The target was the bacterial small ribosomal subunit protein uS10, with the sequence MATKVPKKTKTSSKAKAAEEATAKLRIRVMAYESKILDLSVKQIIDTALRYDAKIQGPIPLPTEIKKYTVNRAAFVYKNAREQFEMRIHKRLIDILNPSAKVIEALTNMSLPSGVNIDVKMI

The site comprised strands bearing the basic residues Arg26, Arg28, Lys90 and Lys120, and a largely nonpolar loop running from Gly57 to Pro62. All structures and binding changes described here were computational predictions, not observations.

The starting design, a 66-residue helical minibinder with no reliably modelled position on the target, served as the initial running best: SEEELLERLEDELYDLVVDFIRKVMRRYGRERADRTWARVQAIIDRYPVEELIRRTRELRREVLGQ

Here is the predicted structure of the unmutated complex.
């Protein structure tokens, strides 16, 4: 197999082409408290800027309101229903052409509890 | 589904805002872009999701003439 092509092609294209050269990293950050959300967004941005990433956002998204009706064991009181509202605060952030260092740093981040993050490549 | 539609609307809004603010930055500079950004944030805070794309496009038309 002396004529075999160098192996670096597979490893390089897997590591570099997929995540760095062609894509935006879109981060959707959600939390039930806006204070915790804003802190988490700041952490993400600070981390990305430390590694010289280019950032778009953060853009506040509309607060999602979810309503729950709870049938309590206190039906003993008849017609005693409570309706709870849960407010989900959201932010979106794009990181442009993220380097492997940025992706690794963001993956290793420690965020406050109560924060949900959805990440996708665009 | 309702969640899928909401996510599509949020992504569309985000793309619109990013393009809008970049064009304001390029045409009018940093200070105007920052002020326009604040106006976009006010729209997002004030109106239901169904109106956000339309109202943001209205602001874009006012600021960029488009």
């Amino acid at each position: 197999m002396a004529t075999k092509v160098p192996k670096k092609t597979k490893t390089s294209s897997k590591a570099k082409a997929a995540e760095e050269a062609t894509a935006k990293l879109r981060i959707r950050v959600m939390a039930y408290e806006s204070k915790i959300l804003d802190l988490s967004v700041k952490q993400i941005i600070d981390t990305a800027l430390r590694y010289d990433a280019k950032i778009q956002g953060p853009i506040p998204l509309p607060t999602e309101i979810k309503k729950y009706t709870v049938n309590r064991a206190a039906f003993v009181y008849k017609n005693a229903r409570e309706q709870f509202e849960m407010r989900i605060h959201k932010r979106l952030i794009d990181i442009l052409n993220p380097s492997a260092k940025v992706i690794e740093a963001l993956t290793n981040m420690s965020l406050p509890s109560g924060v949900n993050i959805d990440v996708k490549m665009i | 589904s309702e969640e899928e539609l909401l996510e599509r609307l949020e992504d569309e809004l985000y793309d619109l805002v990013v393009d809008f603010i970049r064009k304001v930055m390029r045409r009018y500079g940093r200070e105007r872009a920052d002020r326009t950004w604040a106006r976009v944030q006010a729209i997002i805070d004030r109106y239901p999701v169904e109106e956000l794309i339309r109202r943001t496009r209205e602001l874009r038309r006012e600021v960029l003439g488009q």

The first mutant carried Asp11Ser in binder helix 1, where no contacts could be assigned. The target was predicted to be engaged worse than by the running best. The mutant also lacked a reliable pose, leaving the cause unclear.

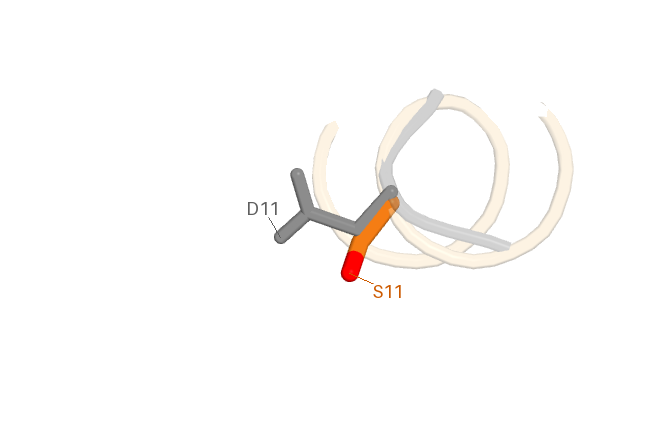
Asp11Ser, with no target residue near enough to draw; close-ups show the old side chain in gray, the new in orange and target residues in blue. In every panel, a dashed line is a polar contact in that particular model; the description keeps to bonds found in a majority of the models.

Arg22Asp reversed a charge in helix 1, again at a residue without defined contacts. Predicted binding was about unchanged, the pose remained uncertain, and the substitution was not retained.

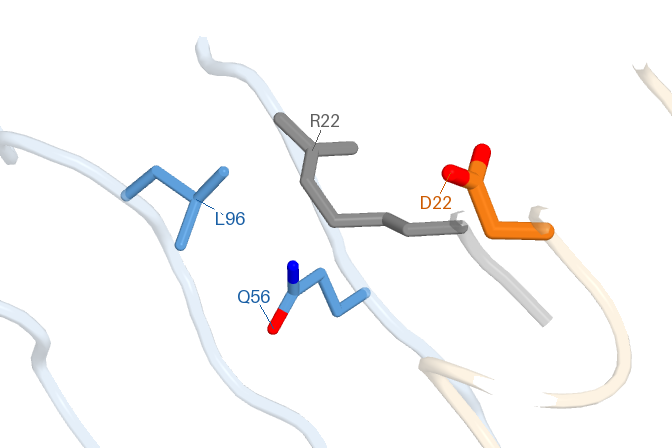
Arg22Asp with target Gln56 and Leu96.

Trp37Tyr put a smaller aromatic ring in helix 2, where the tryptophan had no assignable partner. For predicted binding, this was detrimental. No dependable pose emerged to explain why.

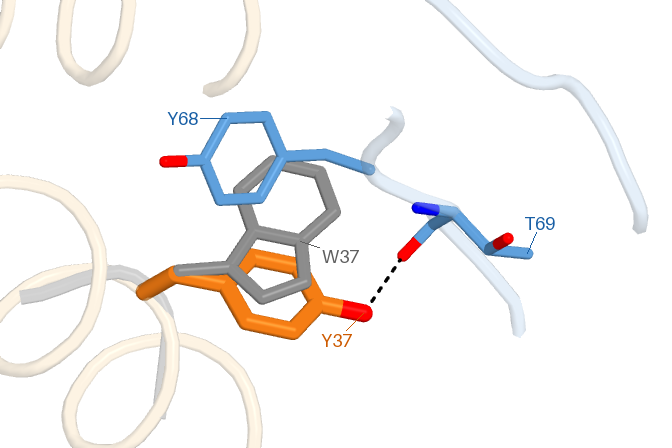
Trp37Tyr in overlaid designs, with target Tyr68 and Thr69.

Tyr14Phe and Asp15Asn in helix 1 were combined with Leu52Gln in helix 3, all at positions without established contacts. The predicted consequence for complex formation was a loss. The binder was still not reliably placed, and the three effects could not be separated.

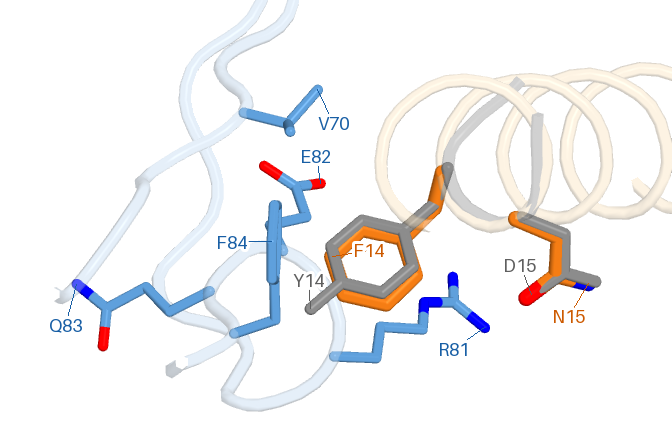
Tyr14Phe and Asp15Asn in overlaid designs, with target Val70 and Arg81 to Phe84.

Val17Tyr enlarged a helix 1 residue whose partners were likewise undefined. The mutant was expected to engage the target less well than the running best, and offered no trustworthy contacts to interpret.

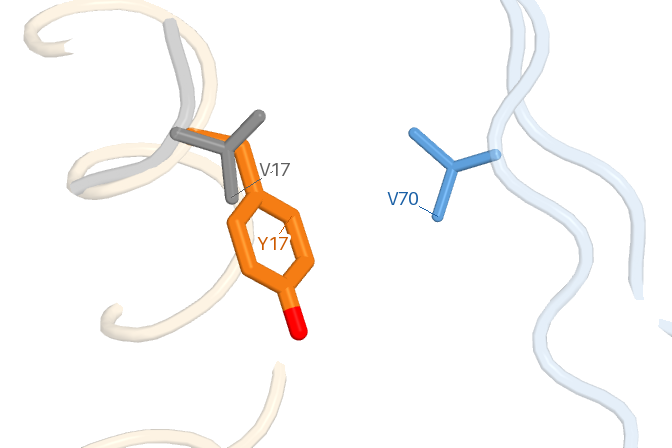
Val17Tyr in overlaid designs, with target Val70.

Thr36Ser removed a methyl group from a helix 2 residue with no assigned contacts. Predicted binding improved greatly, and this mutant became the running best. The binder now adopted a defined pose, with helix 1 against the basic strands and helices 2 and 3 reaching the loop. Ser36 itself made no persistent target contact, so the effect was presumably indirect, perhaps through helix packing.

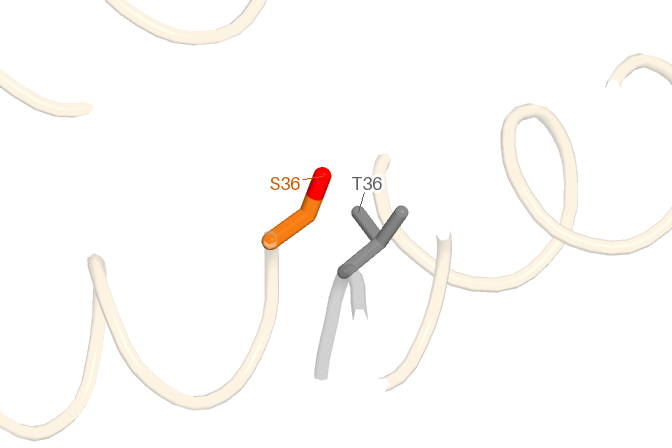
Thr36Ser, with no target residue near enough to draw.

Trp37Tyr was then tested in the Ser36 background, where the tryptophan lay against target Ile59 and Pro60. It was strongly detrimental to predicted binding. Tyr37 retained Pro60 and hydrogen-bonded to the Pro58 backbone, but lost Ile59; the pose shifted, and binder Asp45 lost its hydrogen bonds to target Thr63. In this background, the new polar contact may not have compensated for reduced coverage of the loop.

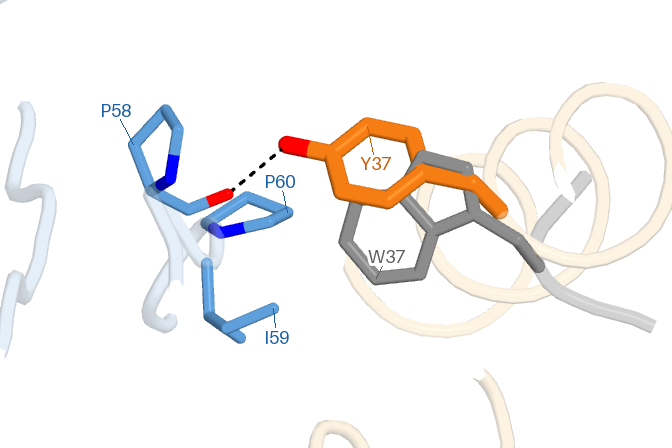
Trp37Tyr with target Pro58, Ile59 and Pro60.

The next mutant combined Asp11Ala, Leu13Glu and Asp45Arg. Asp11 had formed salt bridges with target Arg26, Arg28 and Lys120, Leu13 had rested on Pro62, and Asp45, in helix 2, had hydrogen-bonded to Thr63 and its backbone. The result was a large predicted loss in complex formation, with no reliable pose. Removing an acid from the basic cluster and placing a charge against proline were both plausible causes, but no substitution was isolated.

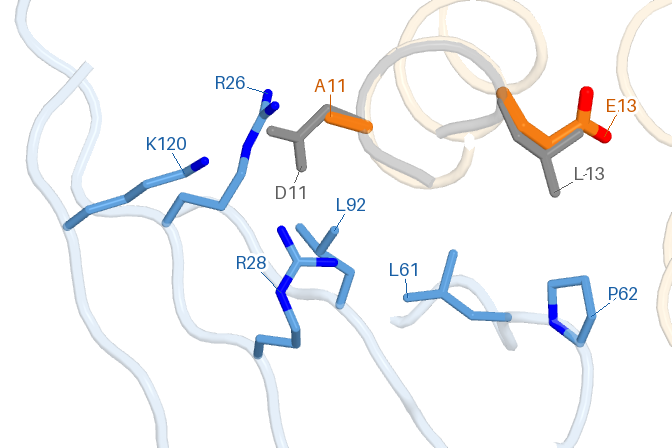
Asp11Ala and Leu13Glu in overlaid designs, with target Arg26, Arg28, Pro62 and Lys120.

Ala42Glu in helix 2 and Pro48Gly in the following loop altered residues without lasting target contacts, while the accompanying Asp45Glu lengthened the partner of Thr63. Together they were predicted to engage the target far worse than the running best, and the pose became uncertain. A more flexible loop or a poorly fitting longer acid might have contributed.

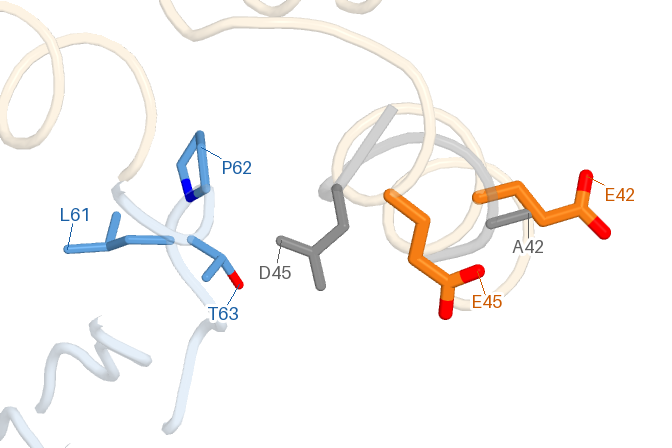
Ala42Glu and Asp45Glu in overlaid designs, with target Leu61, Pro62 and Thr63.

Gln41Leu made a helix 2 position nonpolar; the glutamine had no consistent target partner. Predicted binding weakened sharply, and the binder could no longer be placed reliably. The contacts did not explain this.

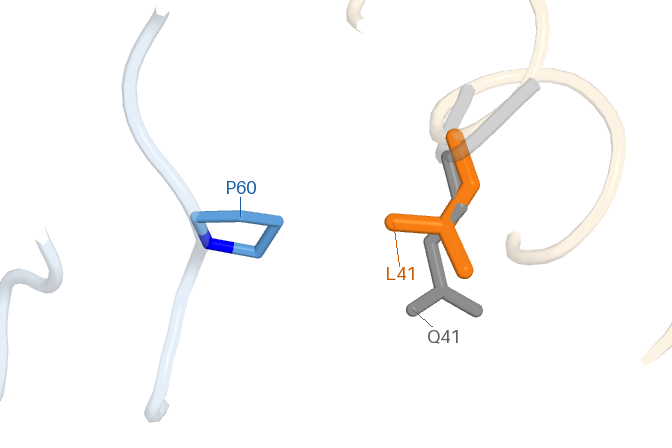
Gln41Leu in overlaid designs, with target Pro60.

Tyr14Glu, Val17Thr and Leu52Met were introduced together. Tyr14 had packed against target Arg26, Ile59, Leu92 and Asp94 and hydrogen-bonded to the backbones of Gln56 and Asp94; Val17 had touched Ile59, and Leu52 had touched Pro62. The combination was highly detrimental to modelled binding and left no defined pose. Replacing the well-embedded ring with an acid near Asp94 was a likely contributor, although it was not tested alone.

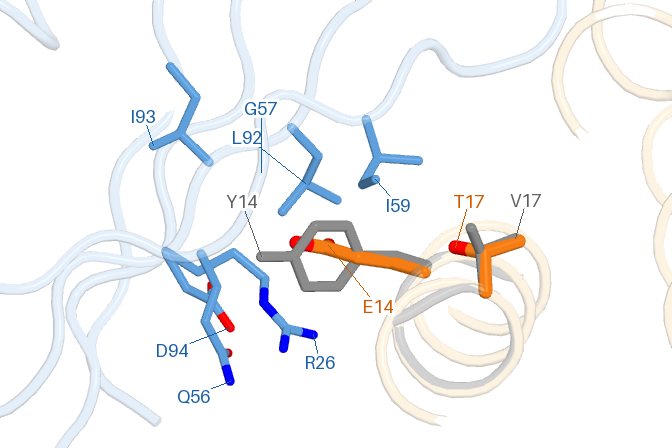
Tyr14Glu and Val17Thr in overlaid designs, with target Arg26, Gln56, Ile59, Leu92 and Asp94.

Asp45Met exchanged the hydrogen-bonding partner of target Thr63 for a longer, nonpolar residue. The computed consequence for complex formation was a large loss. No reliable pose remained, possibly because this position suited only short or polar side chains.

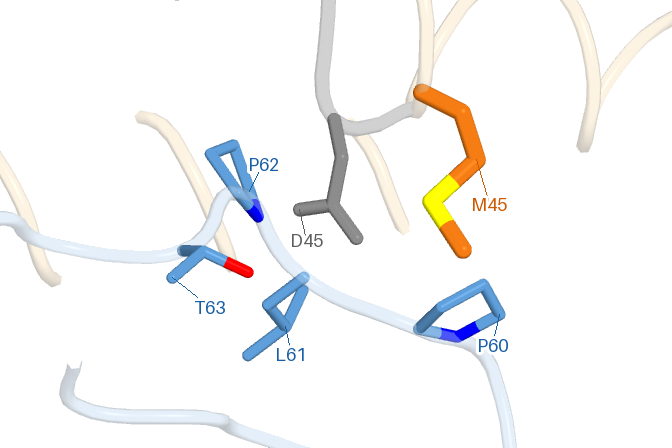
Asp45Met with target Pro60 to Thr63.

Glu10Lys and Asp11Arg reversed two helix 1 charges and were combined with Asp45Glu beside target Thr63. Glu10 had paired with target Arg28 and Lys90 and lain against Leu61, while Asp11 had paired with Arg26, Arg28 and Lys120. Predicted engagement was far poorer than for the running best, and the pose was lost. Repulsion from the basic strands was a likely reason, though Asp45Glu could also have contributed.

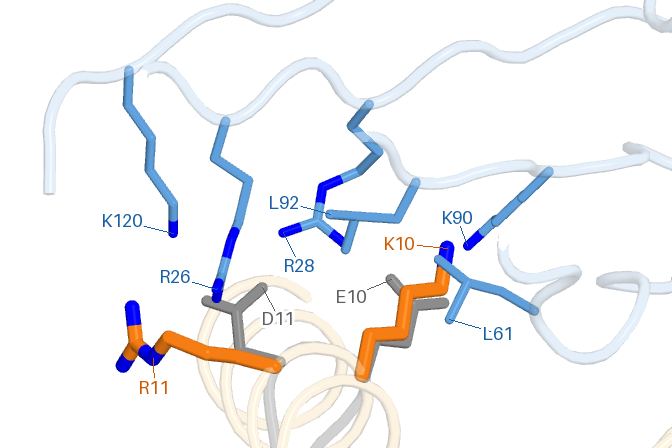
Glu10Lys and Asp11Arg in overlaid designs, with target Arg26, Arg28, Lys90 and Lys120.

Val17Ala shortened a side chain that had rested on target Ile59. Binding was predicted to be much weaker. Ala17 made no sustained target contact, suggesting that a single methyl group could not cover this nonpolar patch.

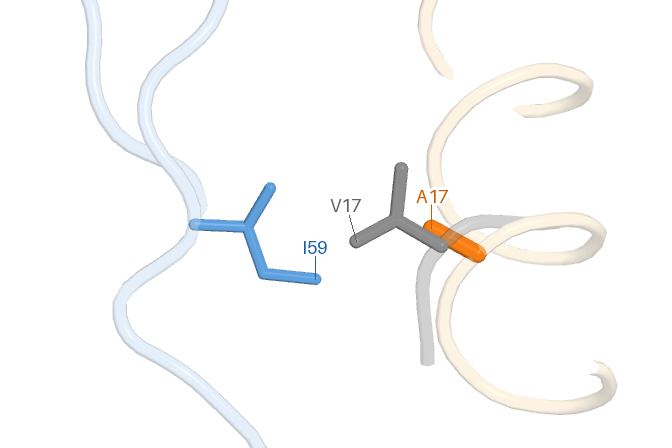
Val17Ala with target Ile59.

Asp45Ser placed a small, uncharged hydroxyl where the aspartate had hydrogen-bonded to target Thr63. This was roughly neutral for predicted binding and was not carried forward. Ser45 had no stable target contact, and binder Val49 lost its packing on Pro62. The Thr63 hydrogen bonds thus appeared dispensable, so methionine had probably been penalized for its length or nonpolar character.

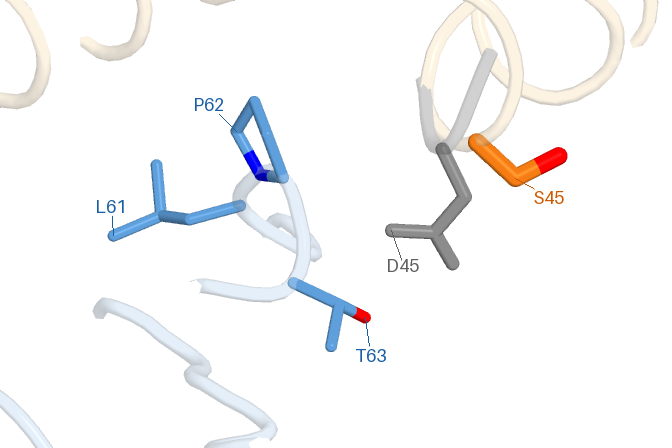
Asp45Ser with target Leu61, Pro62 and Thr63.

Arg22Lys, Trp37Tyr and Gln41Leu were combined next. Arg22 had only grazed target Gln56, Trp37 had covered Ile59 and Pro60, and Gln41 had lacked a regular partner. The predicted consequence was a gain in complex formation, and all three entered the running best. Lys22 still grazed Gln56, Tyr37 hydrogen-bonded to the Pro58 backbone, and Leu41 packed on Pro60, while binder Val18 lost contact with Ile59. Tyr37 and Leu41 had each been strongly unfavorable alone. The smaller ring may have made room for leucine to take over Pro60, although a contribution from Lys22 could not be excluded.

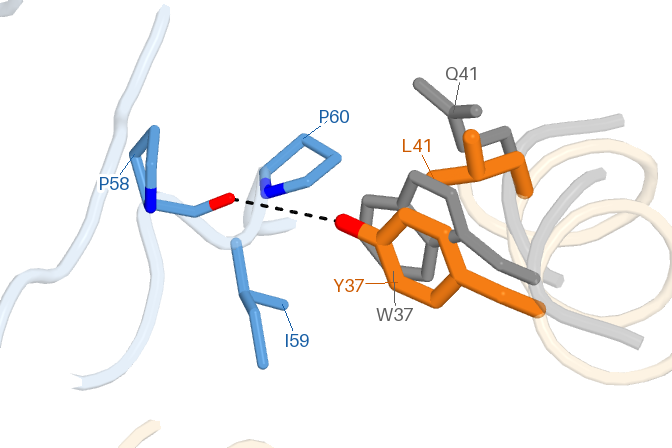
Trp37Tyr and Gln41Leu with target Pro58, Ile59 and Pro60.

Leu52Val shortened a helix 3 residue that had packed against target Pro62. The target was predicted to be engaged better than by the running best, and the substitution was retained. Val52 only brushed Pro62, but binder Ile44 now packed on it and Tyr14 gained packing against target Gln56, while Asp45 lost its hydrogen bonds to Thr63. The smaller side chain may have let neighboring residues settle closer to the target.

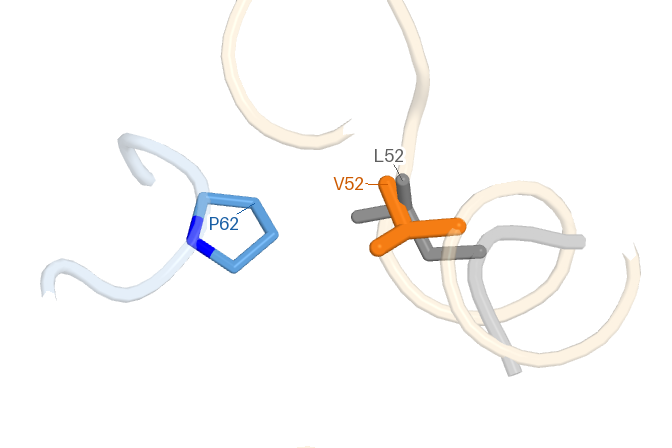
Leu52Val with target Pro62.

This mutant was the best overall, with a confidently modelled interface and far better predicted binding than the starting design. It carried Arg22Lys, Thr36Ser, Trp37Tyr, Gln41Leu and Leu52Val, giving the sequence SEEELLERLEDELYDLVVDFIKKVMRRYGRERADRSYARVLAIIDRYPVEEVIRRTRELRREVLGQ

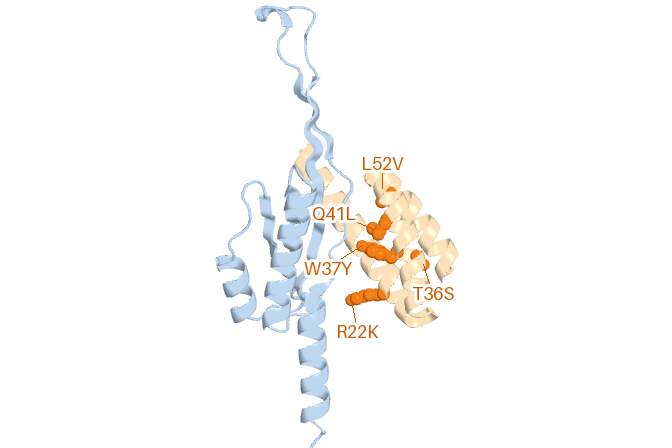
The final complex, with the target in pale blue, the binder in pale orange and side chains differing from the start as orange spheres.

The predictions favored an acidic face on binder helix 1, with Glu7, Glu10, Asp11 and Asp15 collectively pairing with target Arg26, Arg28, Lys90 and Lys120. Beside it, binder Tyr14 supplied a ring for packing against Ile59 and Leu92 and hydrogen bonds to the target backbone. The target loop favored nonpolar partners: binder Val17 on Ile59, Leu41 on Pro60, and Leu13, Ile44 and Val49 on Pro62. Serine at binder position 36 and valine at 52 were preferred despite little or no direct contact.

The predictions disfavored alanine at binder position 17, methionine at 45, and Tyr37 or Leu41 introduced alone. On the evidence of combined substitutions only, they also argued against positive charges at 10 and 11, and against acids in place of Leu13 or Tyr14.